# Fitting a nanobody to a plasmid stabilization protein

How can one binder satisfy a helical surface where greasy side chains lie beside acidic and basic ones? Nonpolar groups favor burial, whereas charged groups need water or a polar partner. This is the problem posed by the target, a plasmid stabilization protein from Hyphomicrobiales.

Target sequence: MKLTPTKPFLRDLKGLSKTDAYAVAEAMALFMREPHTRGLNFEKVTSRSGYFTIRGTYSIRVLLFQDGREDYSAVAVGNHDYIYASYFKK

Starting nanobody (VHH): EVQLVESGGGVVQPGGSLRLSCAASGFTIRDGAMYWYRQAAGIERELIARIDHNGAATYVDSVKGRFTISRDNSENTMYLQMNSLRAEDTGLYYCAKYGWTRDWFIESIWGQGTLVTVSS

The predicted pose of the binder on its target:
């Protein structure tokens, strides 16, 4: 799997605690090697075609957009409310 | 300069024990998860144990109940206690951590490995 960070994602990432930022690095590295790793929770966003999430921590999600069969962009990172309140509002 | 350095490998008989150390320098282990991997000759590296920043540990089935991963943040060191060693545990043992570079690329930090040989 190929995973490309976007500028909005990097802005979100810089706002996280060190602990959460390390957890996100771990999750993204595992996604690239073995996307169906237990605990990663790689799932479709059912209401938004082409969007997926992976779990960084219990409370932190990474929002992905599928650019190709094995190509993804990381487009946001944050808690559940931030991800759904920020990204999917008009 | 960031480094991970493994130590404690050696030759033991089946049923024996070893304790591996993974000392970190140039960064603190406090904030992130740490890993142990092993590599037998001719085989890809396999994950065997993970410990998160809170000390919660997970293991692959083949080592569960025999190996214990732990961390000591004050010594900036991770450990692997290996009990009831078997011939199939023979291999090169690596510790690893993931992080971010200054340019915000994902960075994988690996040690050089410590050799464990289980033979009679």
């Amino acid at each position: 799997m190929k995973l490309t960070p976007t500028k909005p994602f990097l802005r979100d990432l810089k706002g996280l605690s060190k602990t959460d930022a390390y957890a996100v690095a771990e999750a993204m590295a595992l996604f690239m090697r073995e996307p169906h790793t237990r605990g990663l929770n790689f799932e479709k966003v059912t209401s938004r075609s082409g969007y997926f999430t992976i779990r960084g921590t219990y409370s932190i999600r990474v929002l992905l957009f599928q650019d190709g069969r094995e190509d993804y962009s990381a487009v946001a990172v944050g808690n559940h409310d931030y991800i759904y309140a920020s990204y999917f509002k008009k | 300069e960031v480094q991970l350095v493994e130590s404690g490998g050696g030759v033991v008989q089946p049923g024996g024990s070893l304790r591996l150390s993974c000392a970190a320098s140039g960064f603190t282990i406090r904030d992130g998860a740490m890993y142990w991997y092993r590599q037998a000759a001719g085989i890809e590296r396999e994950l065997i144990a993970r410990i998160d920043h809170n000390g919660a540990a997970t293991y692959v089935d083949s080592v569960k109940g025999r190996f214990t991963i732990s961390r000591d943040n004050s010594e900036n060191t991770m450990y692997l206690q290996m009990n009831s060693l078997r011939a199939e545990d023979t291999g090169l043992y690596y510790c690893a951590k993931y992080g971010w570079t200054r340019d915000w690329f994902i960075e994988s930090i690996w040690g050089q490995g410590t050799l464990v040989t289980v033979s009679s």

None of these binders has been made or assayed; all structures and binding effects are predictions. Numbering runs sequentially along each chain, not by an antibody scheme.

At the start, Trp100 in the binder's CDR3 loop lies against target Phe9, Leu13, Ala21, Val24, Ala25 and Met28, while binder Tyr35 and Arg50 engage target Glu26. Each trial makes one mutation in the parent sequence, meaning the best nanobody so far.

## Trial 1: tyrosine 98 to glutamate

What happens when an acid replaces this CDR3 ring?

Prediction: Predicted binding is far weaker. Tyr98 rests against target Glu26 and Ala29 and hydrogen-bonds to Arg33, whereas the variant cannot be placed reliably. Lost ring packing and repulsion from Glu26 are plausible causes.

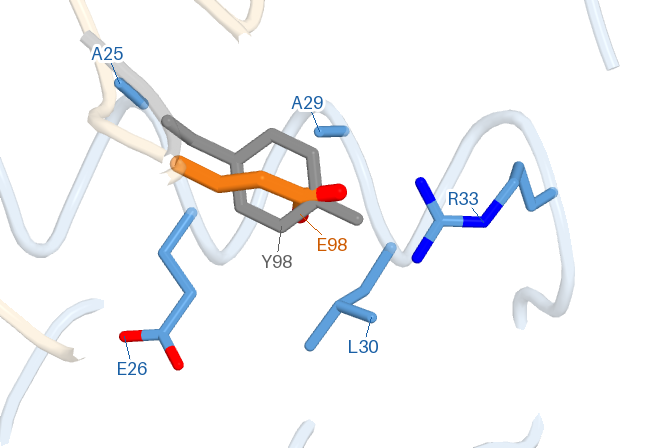
Tyrosine 98 (gray) to glutamate (orange), overlaid on the parent pose near target Glu26, Ala29 and Arg33 (blue). These views use one predicted model apiece and draw its polar contacts as dashes; the discussion ignores those that don't recur across predictions.

## Trial 2: aspartate 31 to glutamine

Does the charge at this CDR1 position matter?

Prediction: Modelled binding is about the same. Glutamine meets target Lys18 and Tyr22 just as aspartate does, suggesting that the negative charge is dispensable.

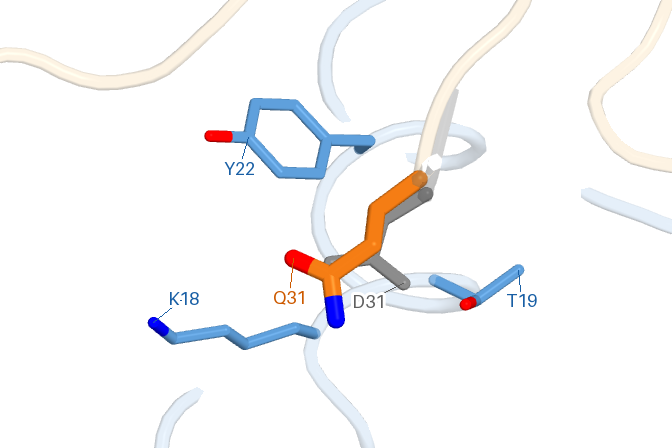
Aspartate 31 to glutamine, with target Lys18, Thr19 and Tyr22.

## Trial 3: tyrosine 98 to phenylalanine

What if the ring stays and only its hydroxyl goes?

Prediction: The variant is a poorer predicted binder. Phenylalanine cannot make tyrosine's hydrogen bond to target Arg33, which may explain the loss, although its placement is too uncertain to tell.

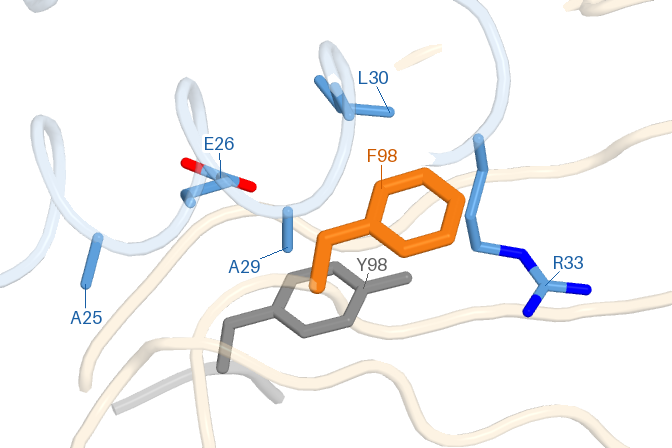
Tyrosine 98 to phenylalanine, with target Glu26, Ala29 and Arg33.

## Trial 4: tyrosine 98 to lysine

How does a positive charge fare here?

Prediction: The predicted loss is large. No dependable pose emerges. Lysine could in principle pair with target Glu26, but it gives up the ring's packing surface and may repel target Arg33.

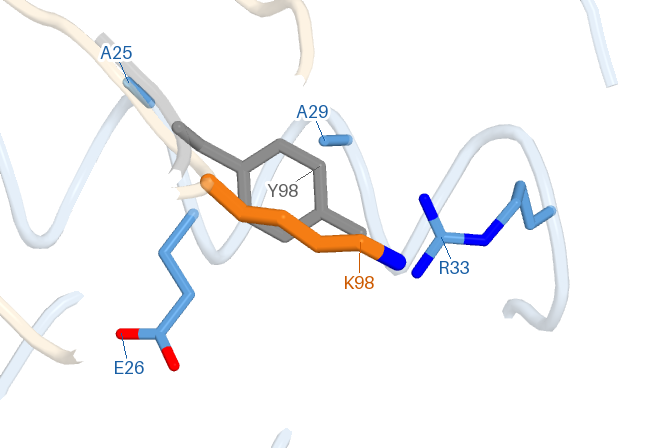
Tyrosine 98 to lysine, overlaid on the parent pose near target Glu26, Ala29 and Arg33.

## Trial 5: tryptophan 104 to phenylalanine

What does a smaller ring do farther along CDR3?

Prediction: Computed binding hardly changes. Tryptophan touches target Leu10, Leu13 and Lys14, and phenylalanine keeps all but Leu13. The larger ring's extra reach apparently adds little.

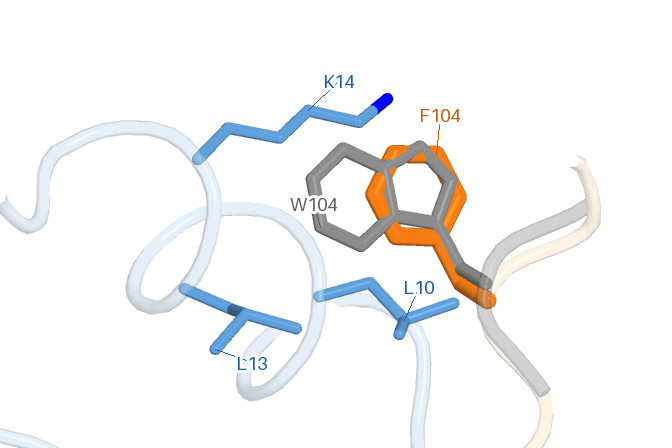
Tryptophan 104 to phenylalanine, with target Leu10, Leu13 and Lys14.

## Trial 6: arginine 50 to asparagine

What follows when a short amide takes this CDR2 position?

Prediction: This is a much poorer predicted binder. Arg50 forms a salt bridge with target Glu26, and the variant has no trustworthy pose. Asparagine lacks both the charge and the length, so that pairing is probably an anchor.

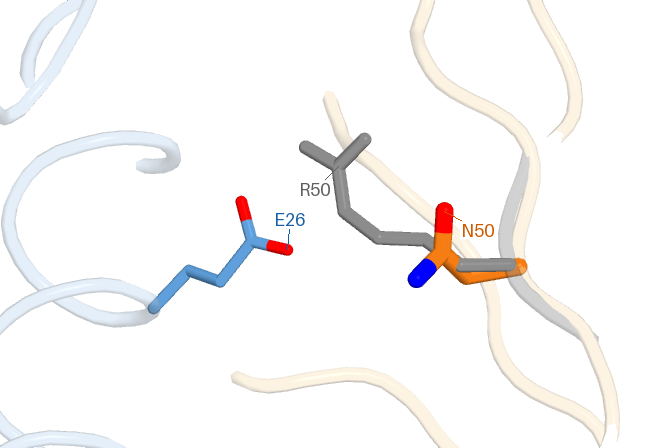
Arginine 50 to asparagine, overlaid on the parent pose near target Glu26.

## Trial 7: aspartate 31 to leucine

How does a nonpolar side chain of similar shape compare?

Prediction: Predicted binding is much weaker. Aspartate lies against target Lys18 and Tyr22, but the leucine variant's contacts cannot be assigned. Since neutral glutamine is tolerated, polarity seems to matter more than charge.

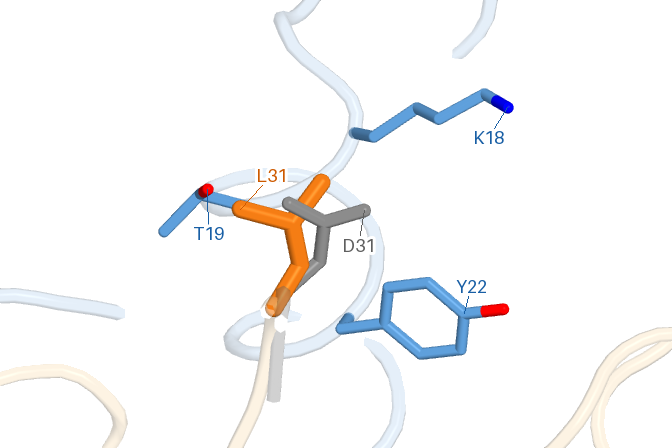
Aspartate 31 to leucine, overlaid on the parent pose near target Lys18, Thr19 and Tyr22.

## Trial 8: isoleucine 106 to valine

What comes of trimming one carbon from this CDR3 residue?

Prediction: The variant is a better predicted binder. Isoleucine contacts only target Met28, whereas valine meets Ala25, Met28, Ala29 and Met32. The shorter branch may settle more closely against this nonpolar helix face. Val106 joins the parent sequence.

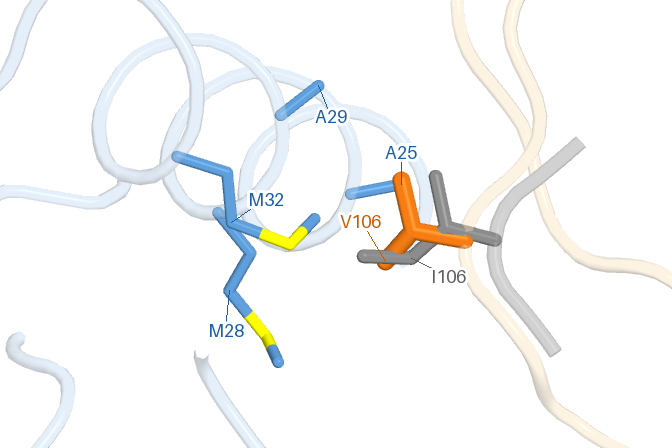
Isoleucine 106 to valine, with target Ala25, Met28, Ala29 and Met32.

## Trial 9: glycine 32 to proline

What if a rigid residue replaces a flexible one in CDR1?

Prediction: Predicted binding is stronger. Glycine only grazes target Tyr22, while proline lays its ring against it. The added nonpolar contact probably helps, and loop stiffening might contribute. Pro32 is carried forward.

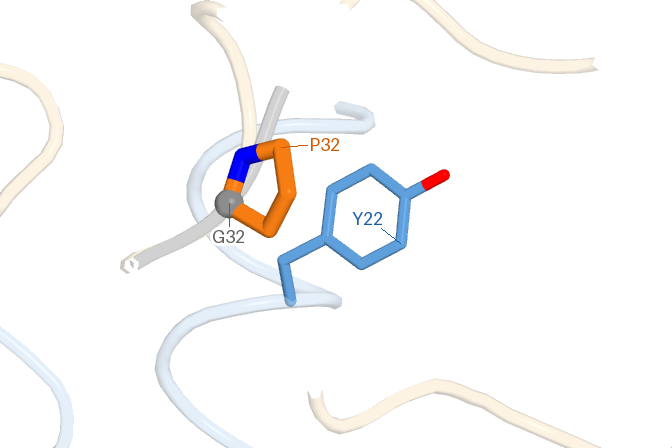
Glycine 32 to proline, with target Tyr22.

## Trial 10: tryptophan 104 to glycine

What happens with no side chain here at all?

Prediction: The mutation brings a predicted gain. Tryptophan's packing against target Leu10, Leu13 and Lys14 gives way to glancing contact with Pro5, Phe9, Leu10 and Leu13, and binder Val106 loses target Ala29. These contacts do not explain the gain; perhaps glycine lets CDR3 adopt a less strained shape. Gly104 enters the parent sequence.

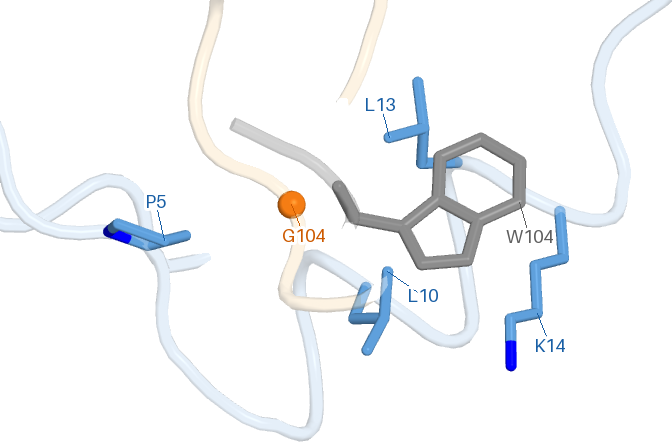
Tryptophan 104 to glycine, with target Pro5, Leu10, Leu13 and Lys14.

## Trial 11: tyrosine 98 to isoleucine

How does a branched hydrocarbon compare with the aromatic ring?

Prediction: The result is a predicted loss. Isoleucine keeps the parent's contacts with target Ala25, Glu26 and Ala29 but lacks the hydrogen bond to Arg33. Binder Lys97 gains a hydrogen bond to target Tyr22, and binder Val106 regains target Ala29, without making up the difference. Either the flat ring or its hydroxyl could be what is missed.

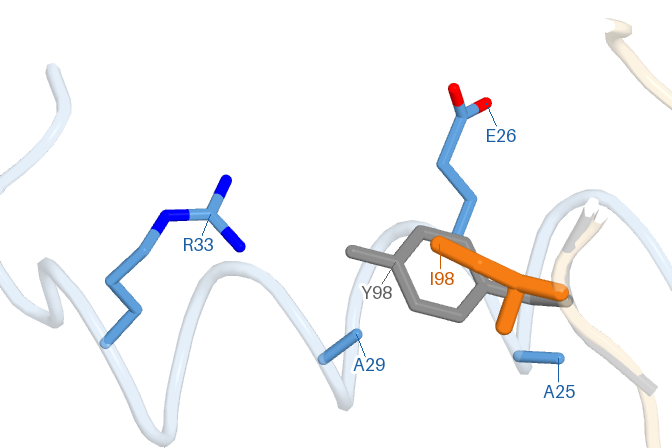
Tyrosine 98 to isoleucine, with target Ala25, Glu26, Ala29 and Arg33.

## Trial 12: glycine 99 to tyrosine

What does another ring do between binder Tyr98 and Trp100?

Prediction: Modelled binding is far weaker. Glycine brushes target Ala25, but tyrosine finds no lasting contact, and neighboring Tyr98 loses its hold on Ala25. The bulk probably distorts this stretch of CDR3.

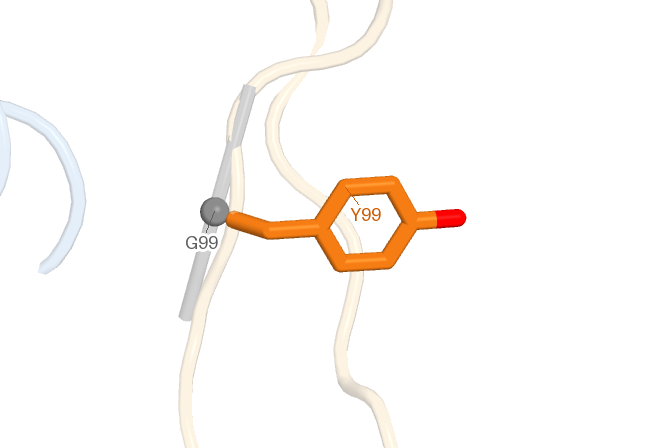
Glycine 99 to tyrosine, with no target residue near enough to draw.

## Trial 13: tyrosine 98 to phenylalanine

What does removing the hydroxyl do in the present parent sequence?

Prediction: Predicted binding is essentially unchanged. Phenylalanine keeps the packing against target Ala25, Glu26 and Ala29 without the bond to Arg33. The same mutation is a loss in trial 3, so the intervening changes may make that bond less necessary. The contrast with isoleucine points to the ring as the important feature. Tyr98 stays.

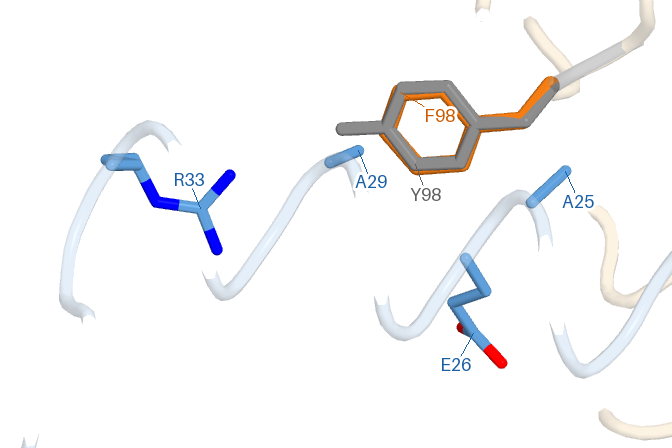
Tyrosine 98 to phenylalanine, with target Ala25, Glu26, Ala29 and Arg33.

## Trial 14: glycine 104 to threonine

How does a small polar side chain fare here?

Prediction: It gives a far poorer predicted binder. Glycine's light touches on target Pro5, Phe9, Leu10 and Leu13 are replaced by no consistent contact. Size alone is an unlikely cause, since tryptophan and phenylalanine perform alike in the earlier parent. Threonine branches next to the backbone, which may disfavor the loop's shape, and its hydroxyl is a poor match for this nonpolar patch.

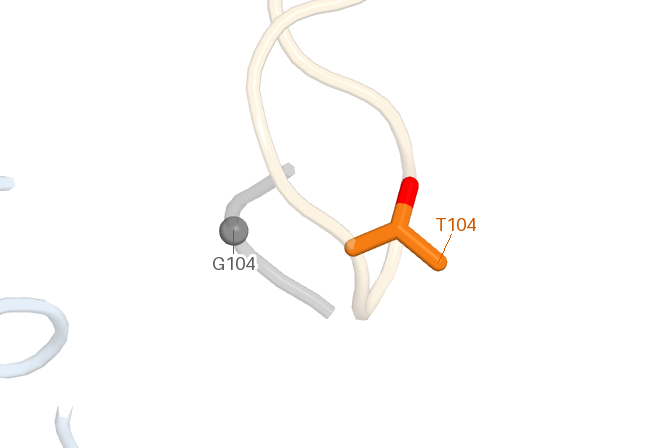
Glycine 104 to threonine, with the parent overlaid on the new pose and no target residue near enough to draw.

## Trial 15: proline 32 to methionine

What if a long, flexible side chain replaces proline?

Prediction: Computed binding stays about level. Both residues lie against target Tyr22. Binder Asp31, Phe105 and Val106 pick up target Lys18, Thr4 and Met28, respectively, while binder Trp100 loses its packing against target Ala21. Covering Tyr22 therefore seems more important than rigidity. The parent sequence keeps Pro32.

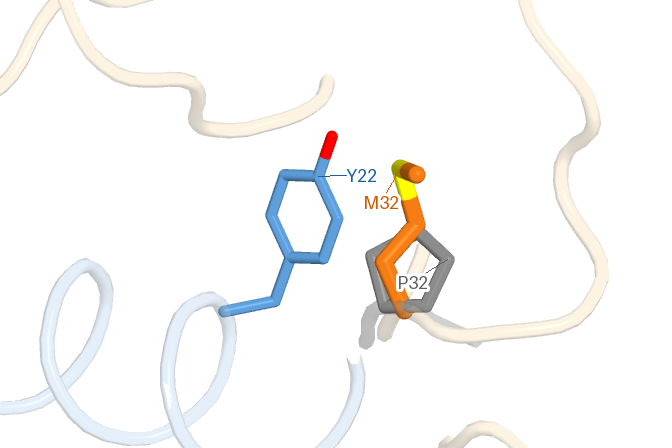
Proline 32 to methionine, with target Tyr22.

## Trial 16: aspartate 31 to histidine

How does a polar ring compare with the acid?

Prediction: There is no clear predicted gain or loss. Aspartate now contacts only target Tyr22, while histidine also reaches Lys18 and hydrogen-bonds to Thr19. The new bond may merely replace one with water. Asp31 remains.

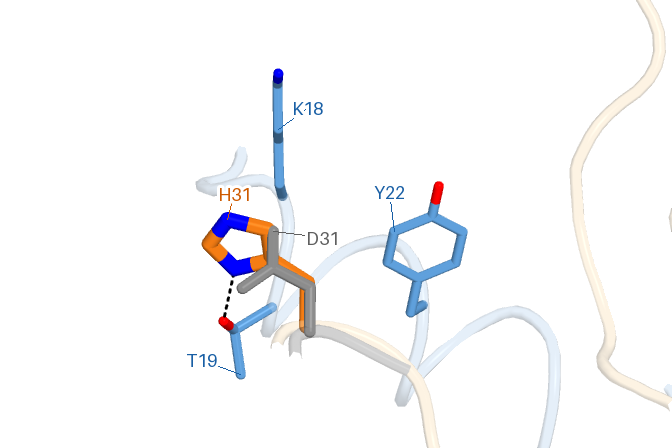
Aspartate 31 to histidine, with target Lys18, Thr19 and Tyr22.

## Glycine 32 to proline, tryptophan 104 to glycine and isoleucine 106 to valine

The best design in the series carries these three mutations. It is a far better predicted binder than the start, and its interface is modelled with confidence.

Final sequence: EVQLVESGGGVVQPGGSLRLSCAASGFTIRDPAMYWYRQAAGIERELIARIDHNGAATYVDSVKGRFTISRDNSENTMYLQMNSLRAEDTGLYYCAKYGWTRDGFVESIWGQGTLVTVSS

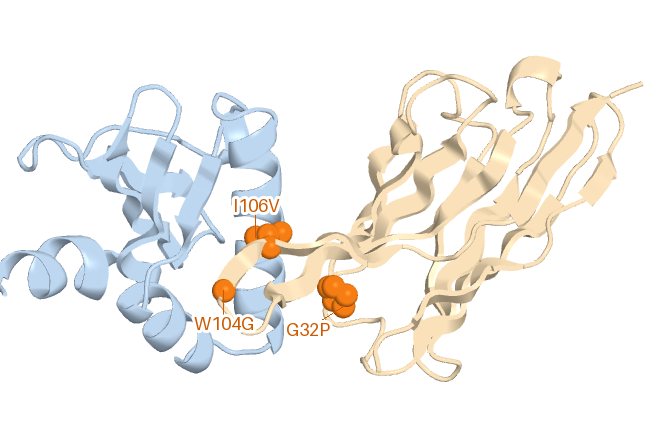
The final complex, with the target pale blue, the binder pale orange and side chains that differ from the start as orange spheres.

The predictions favor a nonpolar CDR3 core flanked by polar partners. Binder Trp100 covers the hydrophobic patch and hydrogen-bonds to the backbone of target Ala21, though no trial varies it. Binder Arg50 supplies a long, positive side chain for target Glu26, supported by binder Tyr35. Position 98 prefers an aromatic ring, with tyrosine the safer choice across parents.

Around that core, the favored binder has a compact valine at 106, a nonpolar residue at 32 to cover target Tyr22, a polar residue at 31, and glycine at 99 and 104. The predictions disfavor either charge or isoleucine at 98, a short neutral residue at 50, leucine at 31, a bulky ring at 99 and threonine at 104.